The target was a VOC domain-containing protein, with this sequence: MIHHVQVACPAGSEARLRAFYSGTLGWTELDKPPLLAARGGCWFRVPGLGGPDGELHVGVEADFRPARKAHPAFVVDVDAVAAALAAAHHPVRWADPAEIPGRRRFHTFDPVGNRLEFLGTDPGATGRSSGT

Its site was a stretch of strands and loops where hydrophobic side chains lay among positive charges. The starting design was an 81-residue minibinder: NLKLVYSEELNKNPEEYQDVLVIDKDEGMYYDFAKQKFYKRKDGKFYEVLDEEGRQIDIDALFKFYDEDYEDEELEELLNQ

Folding the sequences together gives this model.
Amino acid sequence: MIHHVQVACPAGSEARLRAFYSGTLGWTELDKPPLLAARGGCWFRVPGLGGPDGELHVGVEADFRPARKAHPAFVVDVDAVAAALAAAHHPVRWADPAEIPGRRRFHTFDPVGNRLEFLGTDPGATGRSSGT
Amino acid sequence: NLKLVYSEELNKNPEEYQDVLVIDKDEGMYYDFAKQKFYKRKDGKFYEVLDEEGRQIDIDALFKFYDEDYEDEELEELLNQ
């Protein structure tokens, strides 16, 4: 289990990050310890699916440039998250389901350009009883 | 070919626009998630990047650019100016 993932951001971007991670995704912002709060950035609780919650830490980095390939991937209710992003007019790119069979997933970017992946299974299809 | 349209909004803002994703700093390519627009910065000025028909470029072009298995010829042409 991963306790947290850290990504980076430019100084002064915290309001945009809060609007996205807390406002759009509904992730609760965590209080940073006082000694770390002066560094800027934001921490968020990532809800677990049937397990413990994780954390996303977004830290200020001088001369921030988003990575081209490196990104976190979150196991979520992928249809609920996609619906929340669509309601906010935030674009997503669904991956070809043949690439990783049994894994519905999509990519997006946070407001500062960190690539994000969201993935899950189709619990409605697998959890649906057909024993009638 | 892609169209470049001078962005009066971005070029008139005295606070400098800080809501852009840096796609390629050296080629001056940016994306704004709030406006859902691509920008090119050329000679210190911002230009909105549009397709040949003057419509907004789909964000899928950005995803395809970062996916090394596929190239978007329109975005690639702009980057290789």
């Amino acid at each position: 289990m991963i306790h947290h993932v850290q990504v980076a951001c430019p100084a002064g971007s915290e309001a945009r990050l809060r609007a996205f991670y807390s406002g759009t995704l509904g992730w609760t912002e965590l209080d940073k310890p006082p000694l770390l709060a002066a560094r800027g950035g934001c921490w968020f609780r990532v809800p677990g699916l049937g397990g413990p919650d994780g954390e996303l830490h977004v830290g200020v980095e001088a001369d921030f440039r988003p990575a081209r390939k490196a990104h976190p991937a979150f196991v979520v209710d992928v249809d609920a998250v996609a619906a929340a992003l669509a309601a906010a007019h935030h674009p997503v790119r669904w991956a070809d389901p043949a690439e990783i069979p049994g894994r519905r997933r999509f990519h997006t970017f946070d407001p500062v350009g960190n690539r994000l992946e969201f993935l899950g299974t189709d619990p409605g299809a697998t959890g649906r009883s057909s024993g009638t | 070919n892609l169209k470049l349209v001078y962005s009066e909004e971005l070029n008139k803002n005295p606070e400098e626009y800080q809501d852009v994703l840096v796609i390629d700093k050296d080629e001056g390519m940016y994306y704004d998630f709030a406006k859902q627009k691509f920008y090119k910065r050329k000679d210190g000025k911002f230009y909105e990047v549009l397709d040949e028909e003057g419509r907004q470029i789909d964000i899928d072009a950005l995803f395809k650019f970062y996916d090394e298995d596929y190239e978007d010829e329109e975005l690639e042409e702009l980057l290789n100016q």

Every structure and binding effect here was inferred by computation, not observed.

The first round swapped binder phenylalanine 33 to serine and leucine 62 to phenylalanine. Phe33, in a loop, had touched target His90, Phe109 and Pro111; Leu62, in helix 3, had also touched Phe109. The pair was predicted to destabilize the complex. No reliable structure emerged to explain why.

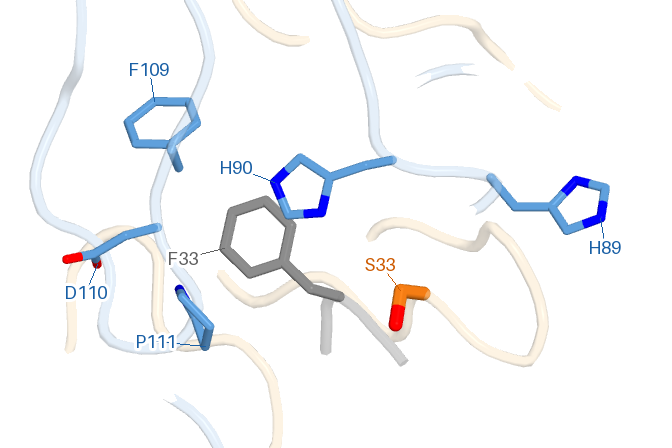
Binder phenylalanine 33 (gray) to serine (orange), with target His90, Phe109 and Pro111 (blue). Dashes in these pictures mark polar contacts in a single prediction; the description keeps to bonds found in a majority of the models.

Round two swapped phenylalanine 33 to tyrosine and lysine 64, which had grazed target Arg93, to leucine. The computed verdict was a loss, and the new contacts were uncertain.

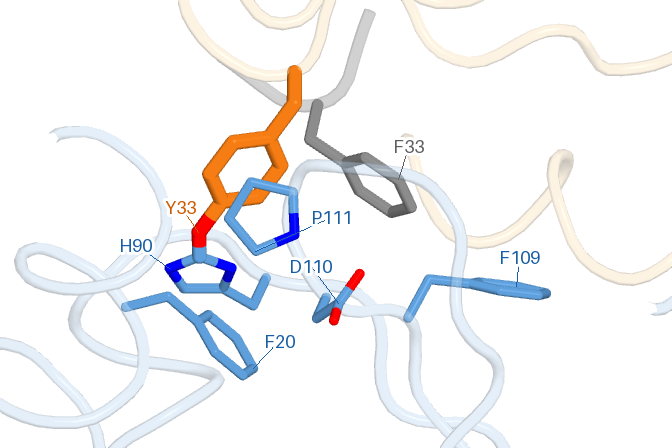
Phenylalanine 33 to tyrosine, with target His90, Phe109 and Pro111.

Round three swapped phenylalanine 33 to tryptophan and phenylalanine 63 to leucine. From helix 3, Phe63 had rested on target Val92, Arg93, Thr108 and Phe109. Predicted complex formation suffered, and the binder could not be placed reliably.

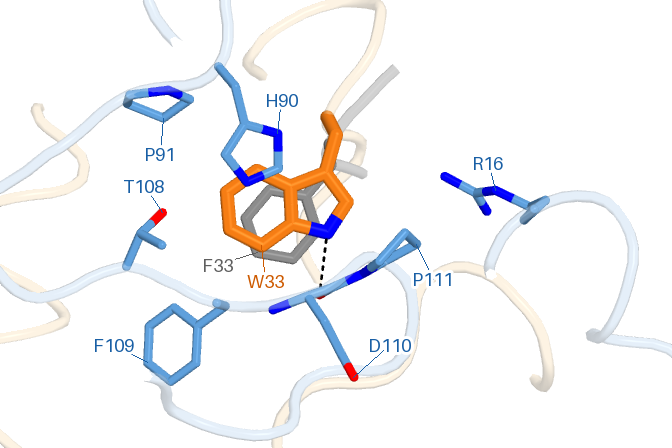
Phenylalanine 33 to tryptophan, with target His90, Pro91 and Phe109.

Round four swapped phenylalanine 63 to methionine and isoleucine 59, which had met target Pro91 from the same helix, to tryptophan. Predicted affinity fell, again without a dependable structure. The starting design remained the best so far.

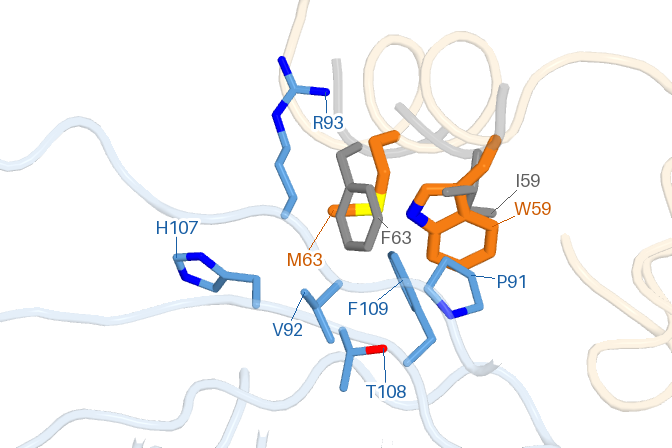
Phenylalanine 63 to methionine and isoleucine 59 to tryptophan, with target Pro91, Arg93 and Phe109.

Round five swapped two strand residues, leucine 21 to methionine and methionine 29 to leucine. Leu21 had touched target Gly113; Met29 had no lasting contact. The pair was predicted to stabilize the complex and was kept. Met21 reached target Phe109, Pro111, Val112 and Gly113, while Leu29 stayed unengaged. Binder Val22, Lys25 and Lys64 gained contacts, and Gln36 lost a hydrogen bond. Methionine's longer reach may have helped, though neither swap was tested alone.

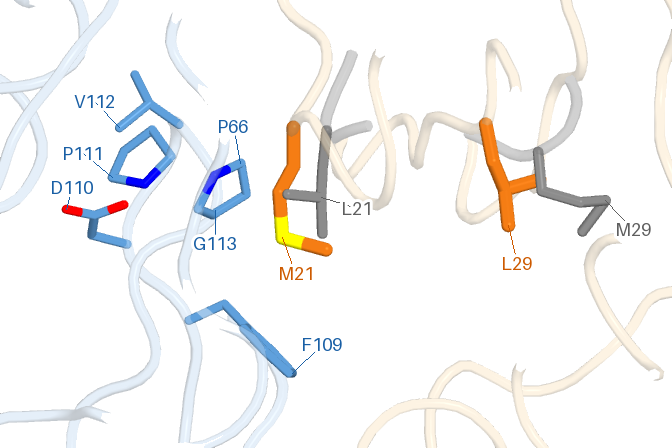
Leucine 21 to methionine and methionine 29 to leucine, with target Phe109 through Gly113.

Round six swapped glutamate 68, a loop residue by then without a steady partner, to serine. The computed verdict was neutral, and glutamate stayed. Serine grazed target Lys69, while binder Asp69 gained a possibly compensating salt bridge to that lysine.

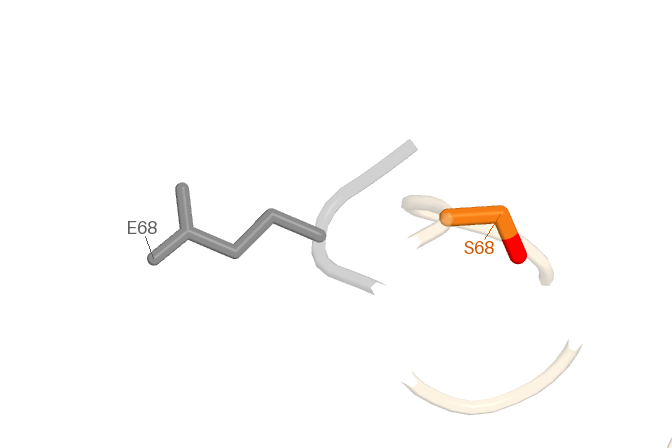
Glutamate 68 to serine, with the earlier binder overlaid on the new pose.

Round seven swapped valine 20 to leucine, in a loop whose backbone had hydrogen-bonded to target Arg16. The predicted consequence for complex formation was a large gain, and leucine was kept. It only brushed target Arg16 and Pro111, so the contacts did not explain the gain.

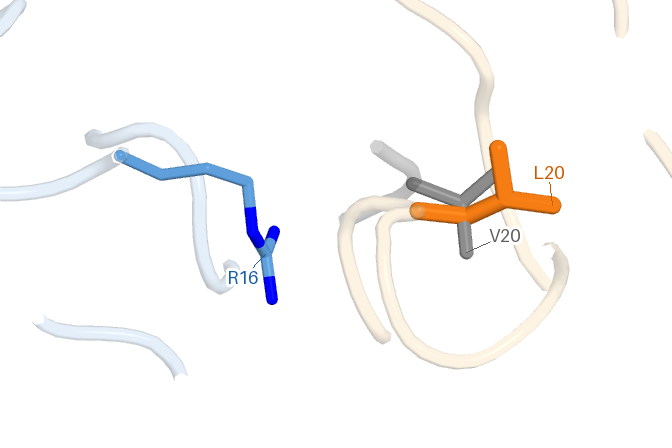
Valine 20 to leucine, with target Arg16.

Round eight swapped phenylalanine 33 to tyrosine and glutamate 76 to leucine. Phe33 had touched target His90, Pro91 and Pro111; Glu76, in helix 4, had no steady partner. Against the best design so far, predicted affinity fell. Tyrosine hydrogen-bonded to the backbone of target Phe109 but left Pro111, possibly a poor trade, though either swap could have been responsible.

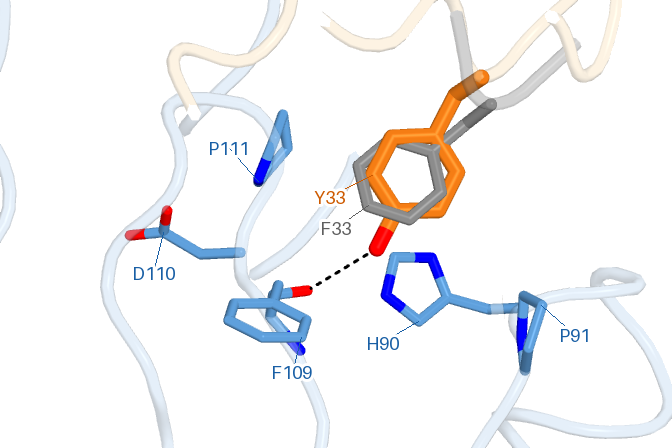
Phenylalanine 33 to tyrosine, with target His90, Phe109 and Pro111.

Round nine swapped aspartate 19, in helix 2, to glutamate. Asp19 had made a backbone hydrogen bond with target Arg16. Modelled stability was about unchanged, and aspartate stayed. Glutamate kept that bond and added a salt bridge to the arginine, perhaps offset by the cost of ordering a longer side chain.

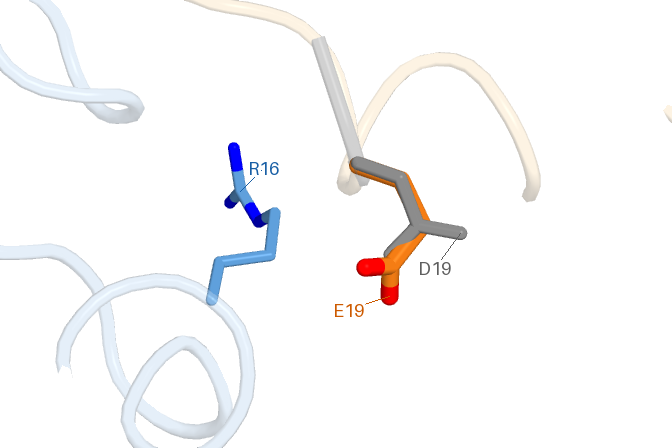
Aspartate 19 to glutamate, with target Arg16.

Round ten swapped aspartate 26, a loop residue salt-bridged to target Arg65, to tryptophan. The computed verdict was a loss. Tryptophan lay against the arginine, apparently a poor substitute for an opposite charge.

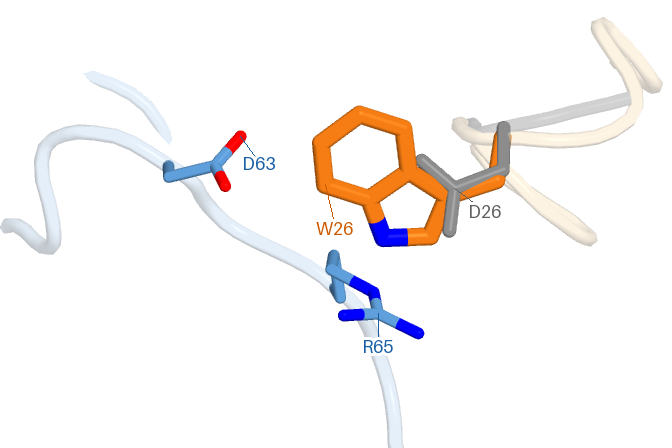
Aspartate 26 to tryptophan, with target Asp63 and Arg65.

Round eleven swapped phenylalanine 63 to alanine. The ring had been covering target Pro91 through Arg93 and His107 through Phe109. Predicted complex formation suffered greatly. No trustworthy structure emerged, but a methyl group probably could not fill the ring's place.

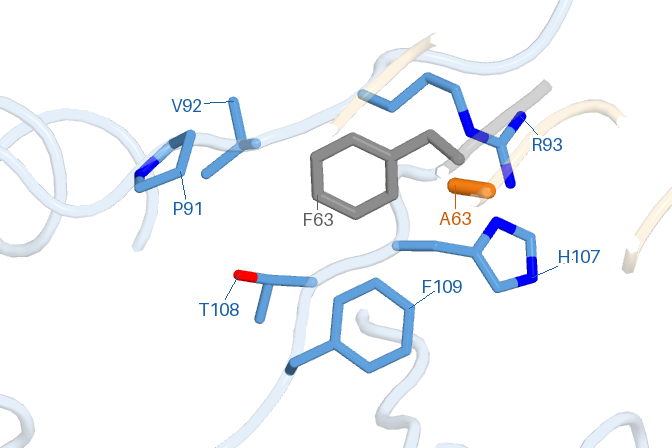
Phenylalanine 63 to alanine, with target Val92, Arg93 and Phe109.

Round twelve swapped aspartate 19 and aspartate 26 to glutamine; their target partners had been Arg16 and Arg65, respectively. Predicted affinity dropped sharply. Gln19 merely skimmed Arg16 and nearby target residues, and Gln26 held nothing steadily. Binder Gln18 and Val22 also lost contacts, although Asp32 gained a salt bridge to target Arg16. Removing acids beside arginines plausibly hurt, but the swaps' effects could not be separated.

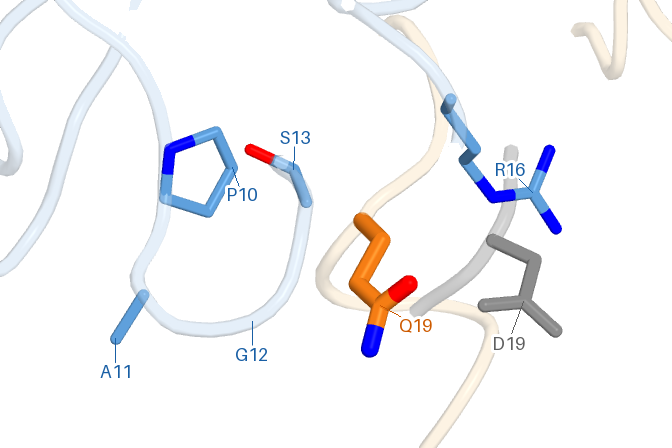
Aspartate 19 to glutamine, with target Pro10, Ser13 and Arg16.

Round thirteen swapped phenylalanine 63, still spanning the patch around target Val92 and Phe109, to tryptophan. This was predicted to destabilize the complex greatly. Tryptophan made a backbone hydrogen bond with target Arg93 but left Pro91 and Val92. Binder Asp60 lost its salt bridge to that arginine, and binder Phe33 and Tyr66 lost some packing. The larger ring probably fitted poorly.

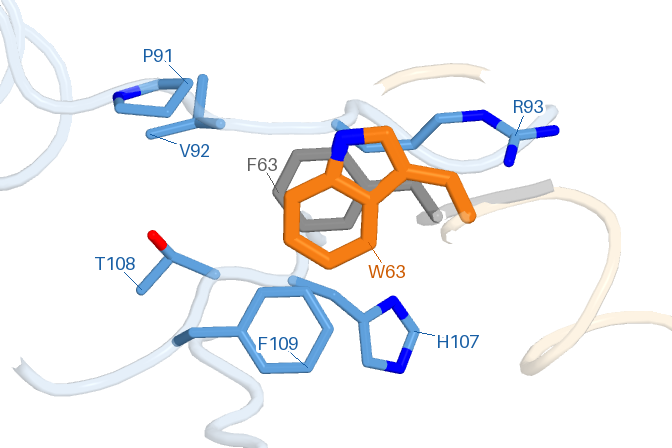
Phenylalanine 63 to tryptophan, with target Pro91, Arg93 and Phe109.

Round fourteen swapped glutamine 18 to serine and leucine 75 to glutamine. Gln18, in helix 2, had made a backbone hydrogen bond with target Arg16; Leu75, in helix 4, had no lasting target contact. The computed verdict was a loss. Serine kept the bond, binder Lys25 met target Arg65, and binder Val22 left target Phe64. These shifts offered no clear explanation.

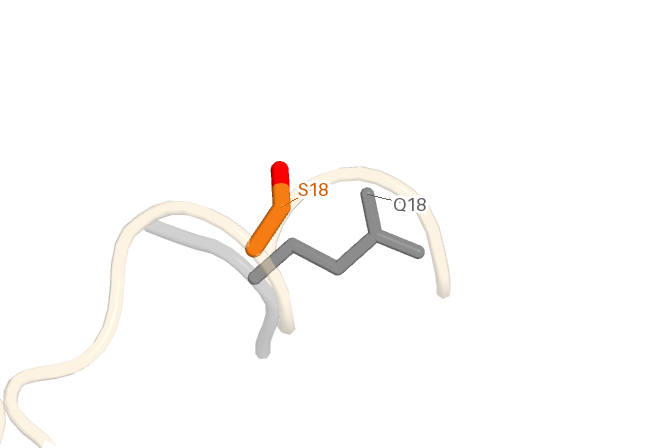
Glutamine 18 to serine, with no target residue near enough to draw.

Round fifteen swapped lysine 25, a loop residue salt-bridged to target Asp63, to proline. Predicted complex formation improved, and the swap was kept. Proline gave up the bridge and rested against target Arg65. It may have stiffened the loop, or helped by removing a positive charge near that arginine.

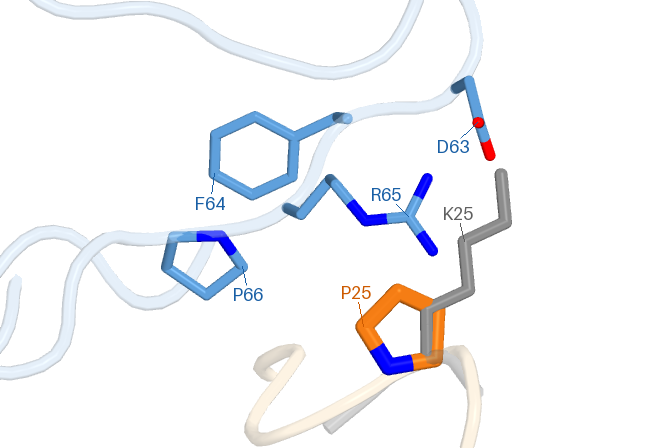
Lysine 25 to proline, with target Asp63 through Pro66.

Round sixteen swapped phenylalanine 33 to tyrosine and aspartate 72 to glycine. Phe33 had touched target His90, Pro91, Phe109 and Pro111; Asp72, in a loop, had no steady partner. Predicted affinity fell below that of the best design so far. Tyrosine hydrogen-bonded to target His90 and the Phe109 backbone but again left Pro111. Nonpolar packing may have suited this patch better, though glycine could also have contributed.

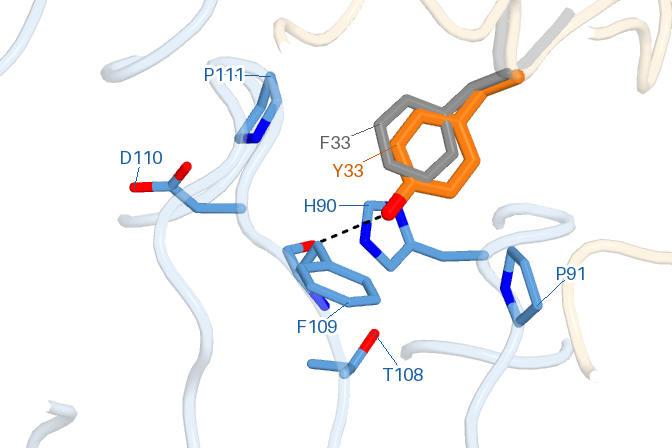
Phenylalanine 33 to tyrosine, with target His90, Pro91, Phe109 and Pro111.

Round seventeen swapped glutamate 68, by then salt-bridged to target Lys69 again, to serine. Modelled stability was about the same, and glutamate stayed. Serine only brushed the lysine, suggesting that the bridge added little.

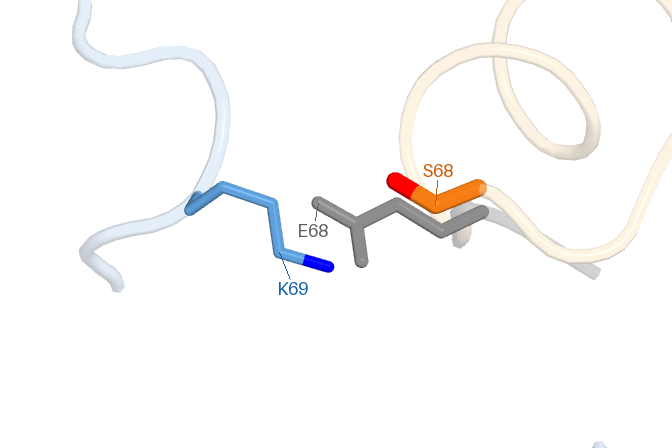
Glutamate 68 to serine, with target Lys69.

Round eighteen swapped isoleucine 59, which had leaned on target Pro91, to serine. The computed verdict was a large loss. Serine still touched that proline, but binder Met21 left target Pro111, and binder Lys64 left target Arg93. A small polar side chain probably supplied too little hydrophobic surface.

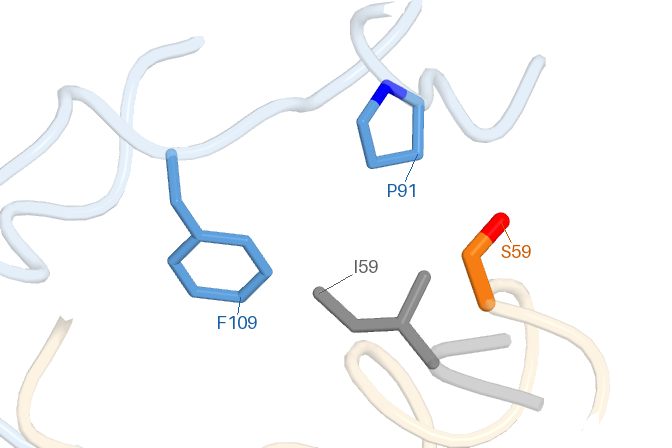
Isoleucine 59 to serine, with target Pro91 and Phe109.

The best design overall came from round fifteen: NLKLVYSEELNKNPEEYQDLMVIDPDEGLYYDFAKQKFYKRKDGKFYEVLDEEGRQIDIDALFKFYDEDYEDEELEELLNQ

It carried valine 20 to leucine, leucine 21 to methionine, lysine 25 to proline and methionine 29 to leucine. It was predicted to bind far better than the start, with a confidently modelled interface.

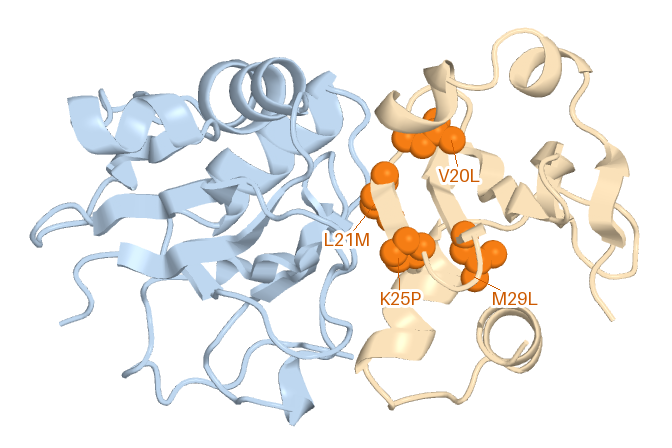
The final complex, with the target pale blue, the binder pale orange and the changed side chains as orange spheres.

What did this target want? The predictions favored a hydrophobic center around target Pro91, Phe109 and Pro111, covered by binder Phe63, Ile59, Phe33 and Met21, alongside Leu62 and Tyr66. Fit seemed crucial at binder position 63, where both alanine and tryptophan fared far worse, and position 59 favored isoleucine over small, polar serine. Every replacement of Phe33 lost, although always alongside another swap. Leucine was favored at 20, for unclear reasons, and proline at 25.

Around that center, the predictions favored acids facing arginines, notably binder Asp26 at target Arg65, with binder Asp24, Asp60 and Asp67 also forming salt bridges. Backbone hydrogen bonds tied binder Gln18 and Asp19 to target Arg16, and binder Val22 to target Val112. The changes to avoid were resizing the central rings, making the hydrophobic contacts polar and removing the charge at 26. Salt bridges were not all equal, however: adding one at binder position 19 or removing one at 68 made little predicted difference.